# Fitting a nanobody to an MmcQ/YjbR family protein

The target is an MmcQ/YjbR family DNA-binding protein from a Candidatus Saccharibacteria bacterium: MTRQEIDKFLMNLPGVWLDYPFEEGVAVYRFGEPDGKMIAIVQDNSKPLKVSLRCDPLLAKNLRQKFETVLPGENLDKKRWNTVLCSGQLSKDEVFDLARHSYQLALDG

The starting binder is a 125-residue nanobody: QVQLVESGGGSVQAGGSLRLSCVASGDIPGIKTVGWFRQAPGKEREGVAALFLSLDVAYYADSVKGRFTVSLDNAKNTVYLQMNSLKPEDTALYYCAAESFLVGDMLPSSFYRYWGQGTQVTVSA

Here is the predicted structure of the unmutated complex.
């Protein structure tokens, strides 16, 4: 998965905006105003691409147990955030599903 | 549009087993989560189990964990709920529900847009 693919997906979500555009390969995506909730952090300054997403705590635990490329959120609340190494273990569509999950959590709460 | 049809309900003695089916039709590629719910007379509807389809990750309410198993047959667009070691307390109208995204909390019915009509399960002592 490319940086452009995940960017396009996130920016098509209603109300999502880019807060820290492209500071050394790090982008923060937010929903809402003026202190919008973070829904995604995309780091392309590492190989493979890292996508950090909010996740329901129970789902997050199960994903970490099943997928070695799903790690506790890097410098985030580890109960509520995963960092996904986009090396191909999760498909592009599965990463998009997780990004939408993060967005839906922000809508709900 | 997505349509869901449950089947496989019936009457069984305590300790018995039943397998419910939820057959999906319509815009199938859009379904990401399937949940099973139940409602006993005079009680609120409660979540029983859920399956995140492509991820193949299942979740169960504590009251059914170890007794119920959810699974997917992709070829038939069917999600199953295998119910073992049934108890009279499992008597309820069982519904399947679906959503186009991975739901945050799998148990609240408010997160699911598409619903079947329900199938009755009756467990006699």
């Amino acid at each position: 998965m490319t940086r452009q693919e995940i960017d396009k997906f996130l920016m098509n979500l209603p109300g999502v905006w880019l807060d820290y555009p492209f500071e050394e390969g790090v982008a923060v995506y937010r929903f809402g105003e003026p202190d919008g909730k973070m829904i995604a952090i995309v780091q392309d300054n590492s190989k493979p691409l890292k996508v950090s997403l909010r996740c329901d705590p129970l789902l997050a635990k199960n994903l970490r147990q099943k997928f070695e490329t799903v790690l506790p959120g890097e410098n985030l609340d580890k109960k509520r955030w995963n960092t996904v190494l986009c090396s191909g273990q999760l498909s592009k569509d599965e990463v998009f599903d997780l990004a939408r999950h993060s967005y839906q959590l922000a809508l709900d709460g | 549009q997505v349509q869901l049809v449950e089947s496989g309900g019936g009457s069984v003695q305590a300790g018995g087993s039943l397998r419910l089916s939820c057959v999906a039709s319509g815009d199938i590629p859009g379904i990401k989560t399937v949940g099973w719910f139940r409602q006993a007379p005079g009680k609120e509807r409660e979540g029983v189990a859920a399956l995140f389809l492509s991820l193949d990750v299942a979740y169960y309410a504590d009251s059914v964990k170890g007794r119920f198993t959810v699974s997917l047959d992709n070829a038939k667009n069917t999600v199953y709920l295998q119910m073992n070691s049934l108890k009279p307390e499992d008597t309820a109208l069982y519904y399947c529900a679906a959503e186009s995204f991975l739901v945050g909390d799998m148990l609240p019915s408010s997160f699911y847009r598409y619903w079947g009509q329900g199938t009755q399960v009756t467990v006699s002592a």

The site spans two helical stretches of the target, one around Leu58 to Lys66 and the other around Glu94 to Asp108. In the binder's CDR1 loop, Lys32 forms a salt bridge with target Asp97. CDR2 lies mostly along the first stretch, while CDR3 sets Phe101 and Leu102 against the second. Numbering runs sequentially along each chain and follows no antibody scheme.

All structures here are modelled, and the effects on binding are estimates that no experiment has tested. Each trial mutates the incumbent, the best design so far, and is compared with it.

## The contact faces of CDR2 and CDR3

Trial 1. How would binding shift if the binder took on leucine 55 to asparagine, leucine 102 to aspartate and phenylalanine 111 to glutamate?

Result: It is predicted to weaken sharply. In the incumbent, Leu55 rests on target Leu63, Phe67 and Glu94, and binder Leu102 on target Asp97, Leu98 and His101. The variant has no reliable bound position. Making both leucines polar plausibly spoils these partly hydrophobic contacts, though the three mutations cannot be separated.

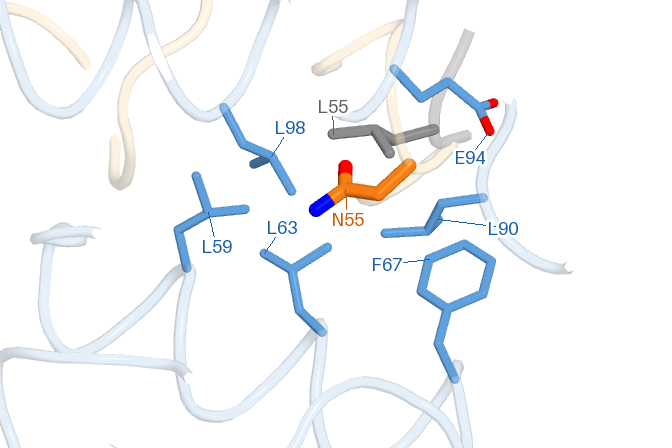
Leucine 55 to asparagine, overlaid on the incumbent's pose, with the old side chain gray, the new one orange, and target residues including Leu63 and Phe67 blue. Dashes in these pictures mark polar contacts in a single prediction; some don't hold up in repeat predictions, and the text doesn't count them.

Trial 2. Would serine 54 to phenylalanine and leucine 55 to aspartate strengthen the binder's grip?

Result: No, the predicted grip is far weaker, and no convincing complex emerges. Binder Ser54 only grazes target Glu94 and Asp97, and a large ring may not fit there. Aspartate at 55 would meanwhile put a negative charge beside the target's oily Phe67 and acidic Glu94.

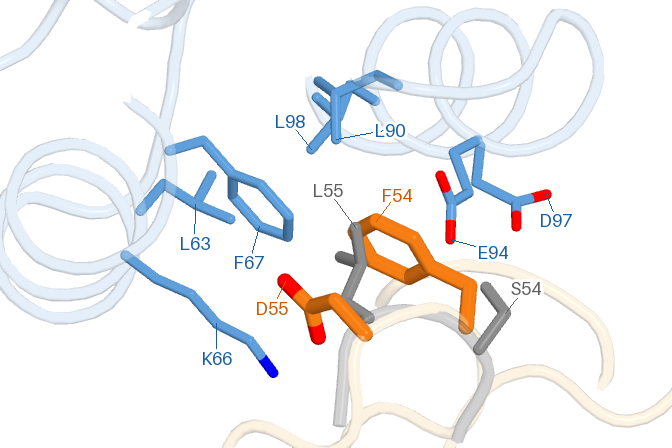
Serine 54 to phenylalanine and leucine 55 to aspartate, overlaid on the incumbent's pose near target Phe67, Glu94 and Asp97.

Trial 3. What is the impact of serine 54 to asparagine, serine 100 to glutamine and phenylalanine 101 to asparagine?

Result: Strongly negative, by prediction, with the binder's placement left uncertain. Of the three original residues, only Phe101 sits firmly against the target, on Arg100 and Gln104. Losing its broad ring is one possible cause.

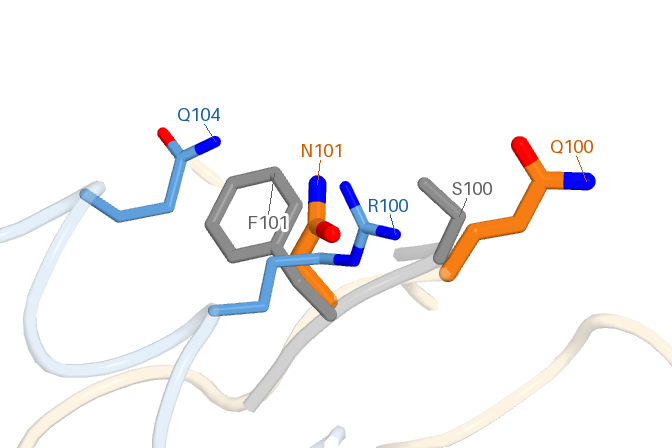
Phenylalanine 101 to asparagine and serine 100 to glutamine, with target Arg100 and Gln104.

Trial 4. Does valine 103 to threonine favor binding or disfavor it?

Result: It heavily disfavors predicted binding. Binder Val103 merely brushes target His101, yet exchanging a methyl for a hydroxyl leaves no dependable pose. The contacts do not explain so large a loss.

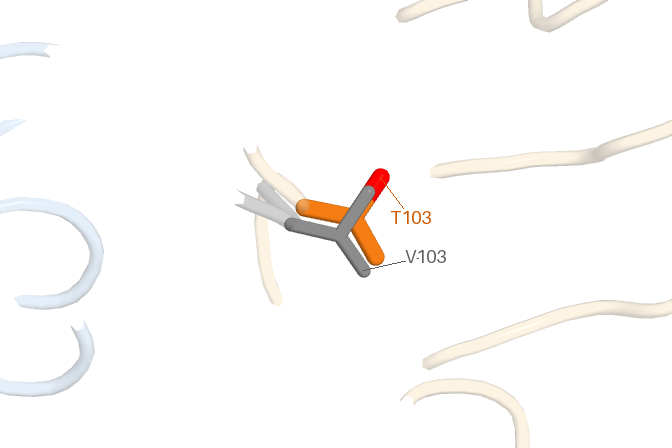
Valine 103 to threonine, with no target residue close enough to draw.

Trial 5. How would binding shift with phenylalanine 101 to aspartate and glycine 104 to lysine?

Result: It is expected to fall steeply, and the variant finds no clear seat. It gives up the ring lying on target Arg100 and Gln104, and adds a long, charged chain where glycine skims target Asp56, His101 and Leu105. Either could be responsible.

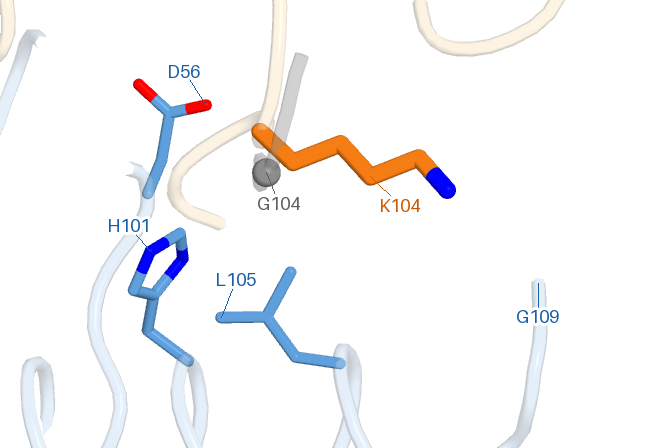
Glycine 104 to lysine, near target Asp56, His101 and Leu105.

Trial 6. Would tyrosine 59 to proline, valine 103 to arginine and glycine 104 to isoleucine tighten the grip?

Result: No, modelled binding is much worse, with no trustworthy pose. Binder Tyr59 had leaned on target Leu58, and proline both removes that ring and constrains the backbone. Position 103 has already proved sensitive alone, so the blame may be shared.

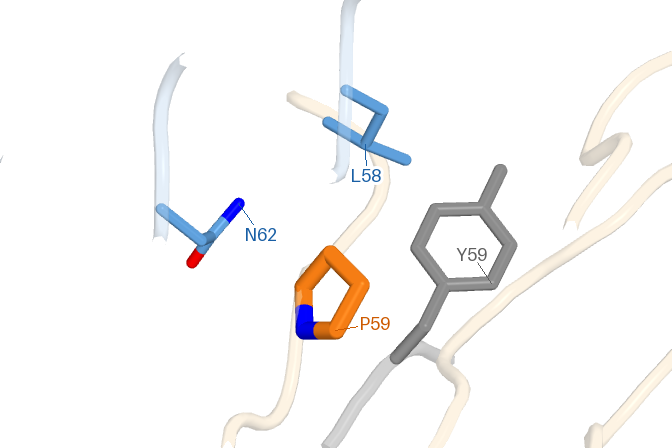
Tyrosine 59 to proline, beside target Leu58 and Asn62.

Trial 7. How would you describe the impact of serine 54 to alanine, aspartate 56 to isoleucine and phenylalanine 101 to valine?

Result: Very negative, the prediction suggests, and the bound arrangement becomes unclear. Isoleucine cannot reproduce binder Asp56's salt bridge to target Lys66, and valine offers target Arg100 and Gln104 less surface than phenylalanine. The starting design remains the incumbent.

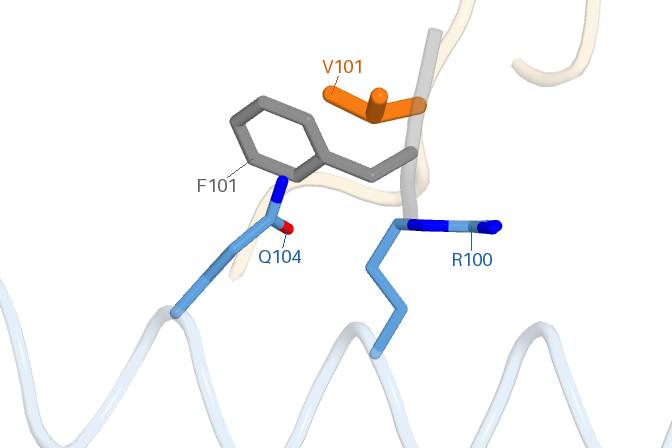
Phenylalanine 101 to valine, facing target Arg100 and Gln104.

## Around target Asp56 and Leu105

Trial 8. Does glycine 104 to proline favor binding or disfavor it?

Result: It favors predicted binding, and this variant becomes the incumbent. Where glycine made only glancing contact, the proline ring presses on target His101 and Leu105. Binder Val57 also picks up target Leu59. Proline probably fills spare room, and it may stiffen CDR3 in a useful shape.

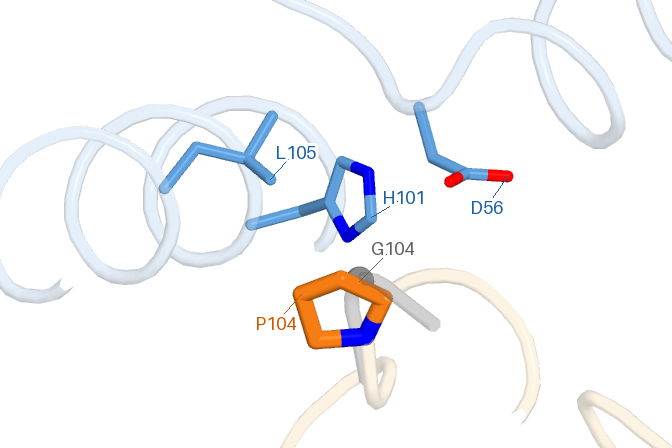
Glycine 104 to proline, with target Asp56, His101 and Leu105.

Trial 9. How would binding shift with phenylalanine 52 to tyrosine and aspartate 105 to serine?

Result: It is predicted to stay about level, so neither mutation is kept. Binder residue 52 still rests on target Leu59. Serine preserves a backbone hydrogen bond with target Asp56 while removing the negative charge next to it. Elsewhere, binder Ala58 gains a backbone hydrogen bond to target Asn62, but binder Phe101 loses target Arg100. The gains and losses may cancel.

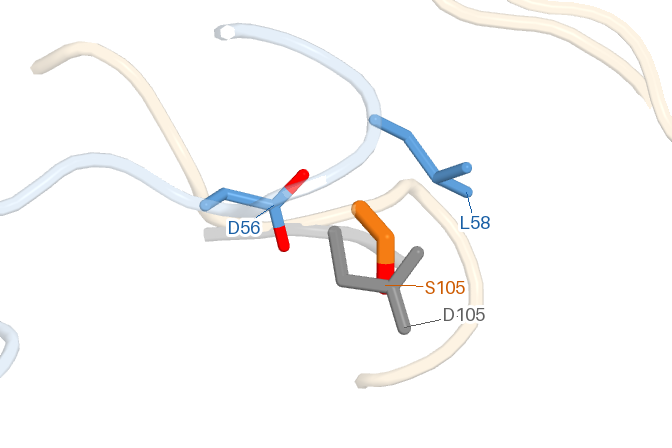
Aspartate 105 to serine, beside target Asp56 and Leu58.

Trial 10. Would aspartate 105 to histidine and phenylalanine 111 to leucine strengthen the grip?

Result: Yes, computed binding improves, and both mutations join the incumbent. Histidine removes the like-charge pairing, hydrogen-bonds to target Asp56, and lies against that residue and Leu58. Binder Leu111 touches target Asp108 more lightly than phenylalanine did, while binder Leu107 now meets it. Histidine's added contacts are an appealing explanation, but its effect is not isolated.

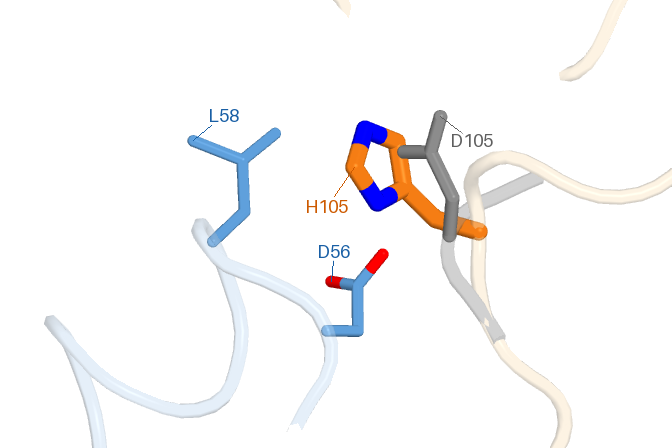
Aspartate 105 to histidine, beside target Asp56 and Leu58.

## Along the target's helices

Trial 11. What is the impact of lysine 32 to glutamine?

Result: Severely negative in the prediction, which no longer settles on a complex. Glutamine is long and polar but neutral, so it cannot replace the salt bridge to target Asp97. That charge pair appears to be an anchor.

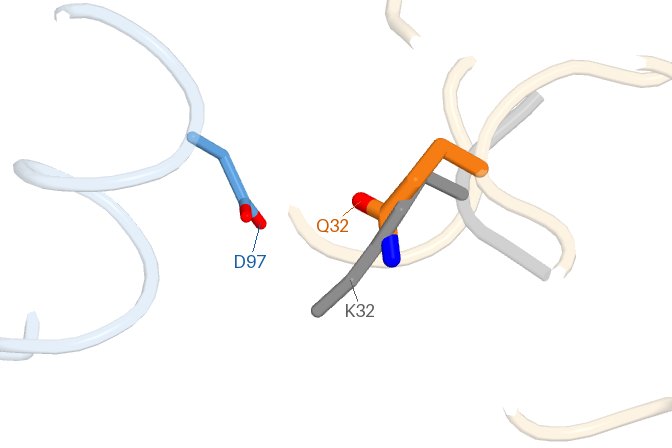
Lysine 32 to glutamine, opposite target Asp97.

Trial 12. Does phenylalanine 101 to methionine favor binding or disfavor it?

Result: It disfavors binding, as modelled. Methionine keeps target Gln104 but loses Arg100. Binder Leu107 also leaves target Asp108, although binder Ser54 gains contact with target Glu94. A flat ring seems to span the arginine and glutamine better than a flexible chain.

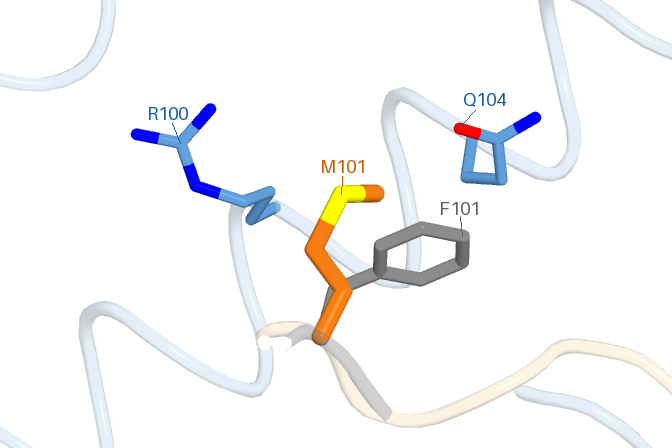
Phenylalanine 101 to methionine, with target Arg100 and Gln104.

Trial 13. How would binding shift with valine 57 to leucine and proline 104 to alanine?

Result: It is expected to weaken greatly. Binder Leu57 trades target Leu59 for Leu63 and Lys66, while binder Ala104 trades target His101 and Leu105 for Asp56. Binder His105 and Leu107 lose packing too. Undoing the helpful proline probably contributes, though the leucine may as well.

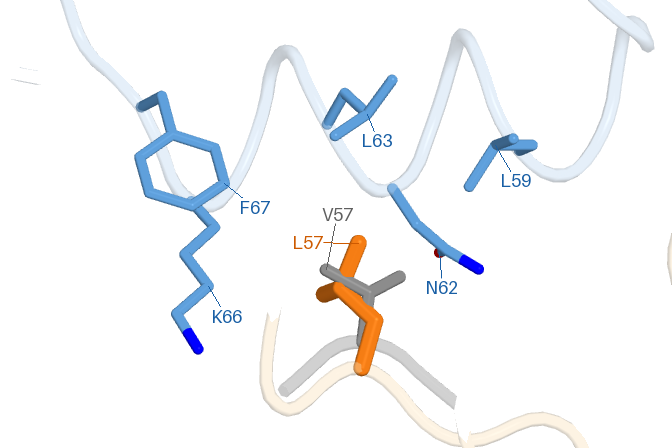
Valine 57 to leucine, among target Leu59, Asn62, Leu63 and Lys66.

Trial 14. Would serine 54 to isoleucine strengthen the grip?

Result: No, predicted binding drops a long way, and the binder cannot be placed reliably. Serine sits lightly beside target Glu94 and Asp97. A bulky, branched hydrocarbon may crowd these acidic groups and shield them from water without offering a hydrogen bond.

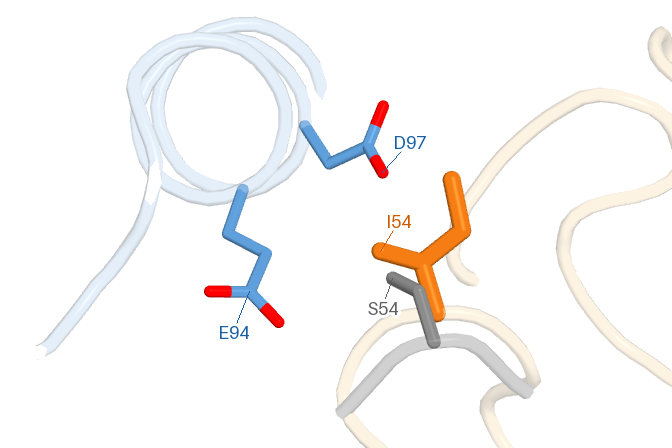
Serine 54 to isoleucine, near target Glu94 and Asp97.

Trial 15. How would you describe the impact of lysine 32 to leucine and serine 54 to asparagine?

Result: Strongly negative by computation, again without a credible pose. Losing the salt bridge to target Asp97 could be enough, as trial 11 suggests, so this says little about asparagine at 54.

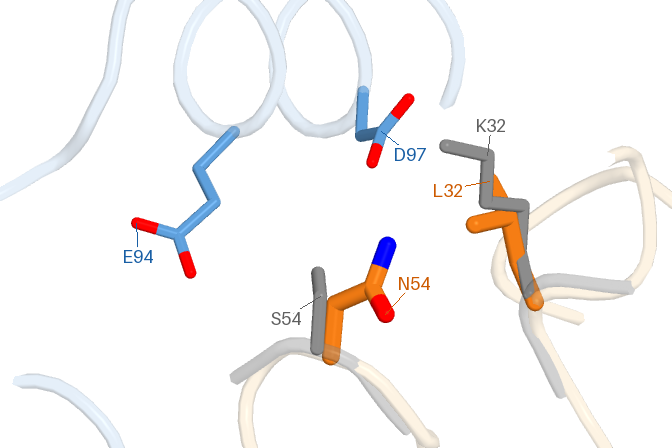
Lysine 32 to leucine and serine 54 to asparagine, with target Glu94 and Asp97.

## The patch around target Leu59 and Leu63

Trial 16. Does phenylalanine 52 to tyrosine, on its own, favor binding or disfavor it?

Result: It favors predicted binding and is carried forward. Either ring lies on target Leu59, so the contacts do not reveal why. The same mutation brought no net gain in trial 9, where it came with Ser105 in an earlier incumbent.

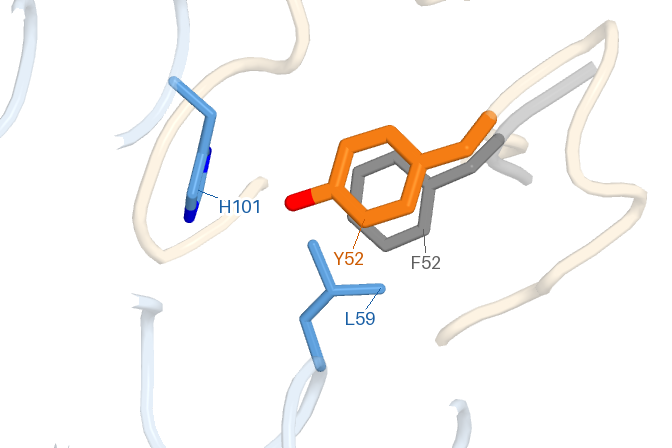
Phenylalanine 52 to tyrosine, near target Leu59 and His101.

Trial 17. How would binding shift with valine 57 to isoleucine, leucine 102 to isoleucine and leucine 111 to glycine?

Result: It is predicted to strengthen, and all three mutations enter the incumbent. Binder Ile57 adds target Leu63 to its contacts, binder Ile102 exchanges target Leu98 for Leu59, and binder Gly111 makes no lasting contact.

CDR2 adjusts as well. Its Tyr52 leaves target Leu59 to hydrogen-bond with Asp97, and its Ser54 hydrogen-bonds with target Glu94. In exchange, binder Leu55 loses target Leu63, and binder Asp56 loses its backbone hydrogen bond to target Lys66. The benefit may come from this overall refit, and no single mutation can claim it.

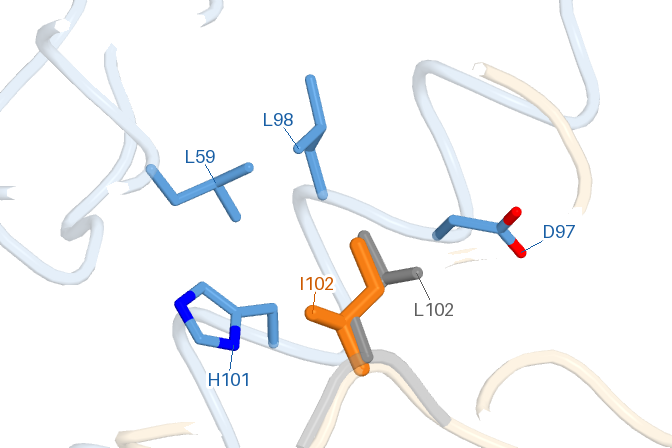
Leucine 102 to isoleucine, among target Leu59, Asp97, Leu98 and His101.

Trial 18. Would leucine 55 to phenylalanine strengthen the grip?

Result: No, the modelled grip weakens, and leucine stays. The ring keeps target Phe67 and Glu94, swaps Leu90 for Leu63 and Leu98, and comes with a backbone hydrogen bond to target Lys66. However, binder Tyr52 and Ser54 lose their hydrogen bonds to target Asp97 and Glu94, which may cost more than the new packing supplies.

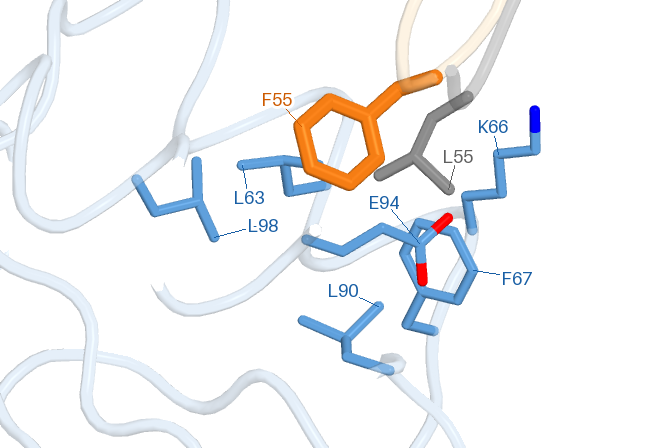
Leucine 55 to phenylalanine, among target Leu63, Phe67, Leu90, Glu94 and Leu98.

## The whole interface

The best design comes from trial 17 and is predicted to bind far better than the start. It carries the new residues Tyr52, Ile57, Ile102, Pro104, His105 and Gly111.

Its sequence is: QVQLVESGGGSVQAGGSLRLSCVASGDIPGIKTVGWFRQAPGKEREGVAALYLSLDIAYYADSVKGRFTVSLDNAKNTVYLQMNSLKPEDTALYYCAAESFIVPHMLPSSGYRYWGQGTQVTVSA

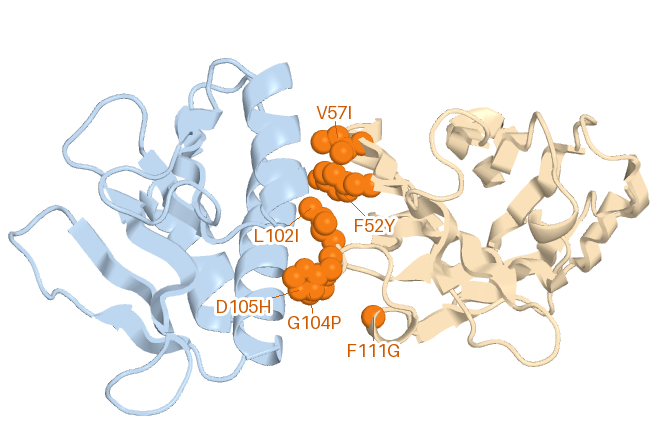
The final complex, with the target pale blue, the binder pale orange, and side chains that differ from the start as orange spheres.

The predictions favor a binder that combines moderate hydrophobic bulk with partners for the target's acidic groups. Binder Leu55, Ile57 and Ile102 cover the patch formed by target Leu59, Leu63, Phe67 and Leu90, with binder Tyr59 on target Leu58 and Leu59. An aromatic ring at binder position 101 suits target Arg100 and Gln104, and proline at 104 fits against target Leu105. On the polar side, target Asp97 is best served by a positive charge at binder position 32 and tyrosine at 52. Target Glu94 pairs with a small hydroxyl at binder position 54, and target Asp56 with histidine at 105.

The same predictions argue against neutralizing binder Lys32, putting hydrophobic bulk at 54, enlarging Leu55 to a ring, removing the ring at 101 or making Val103 polar. Polar replacements at 55 and 102 also look risky, though they appear only alongside other mutations. Even lightly contacting positions, such as 54 and 103, can leave little freedom of choice.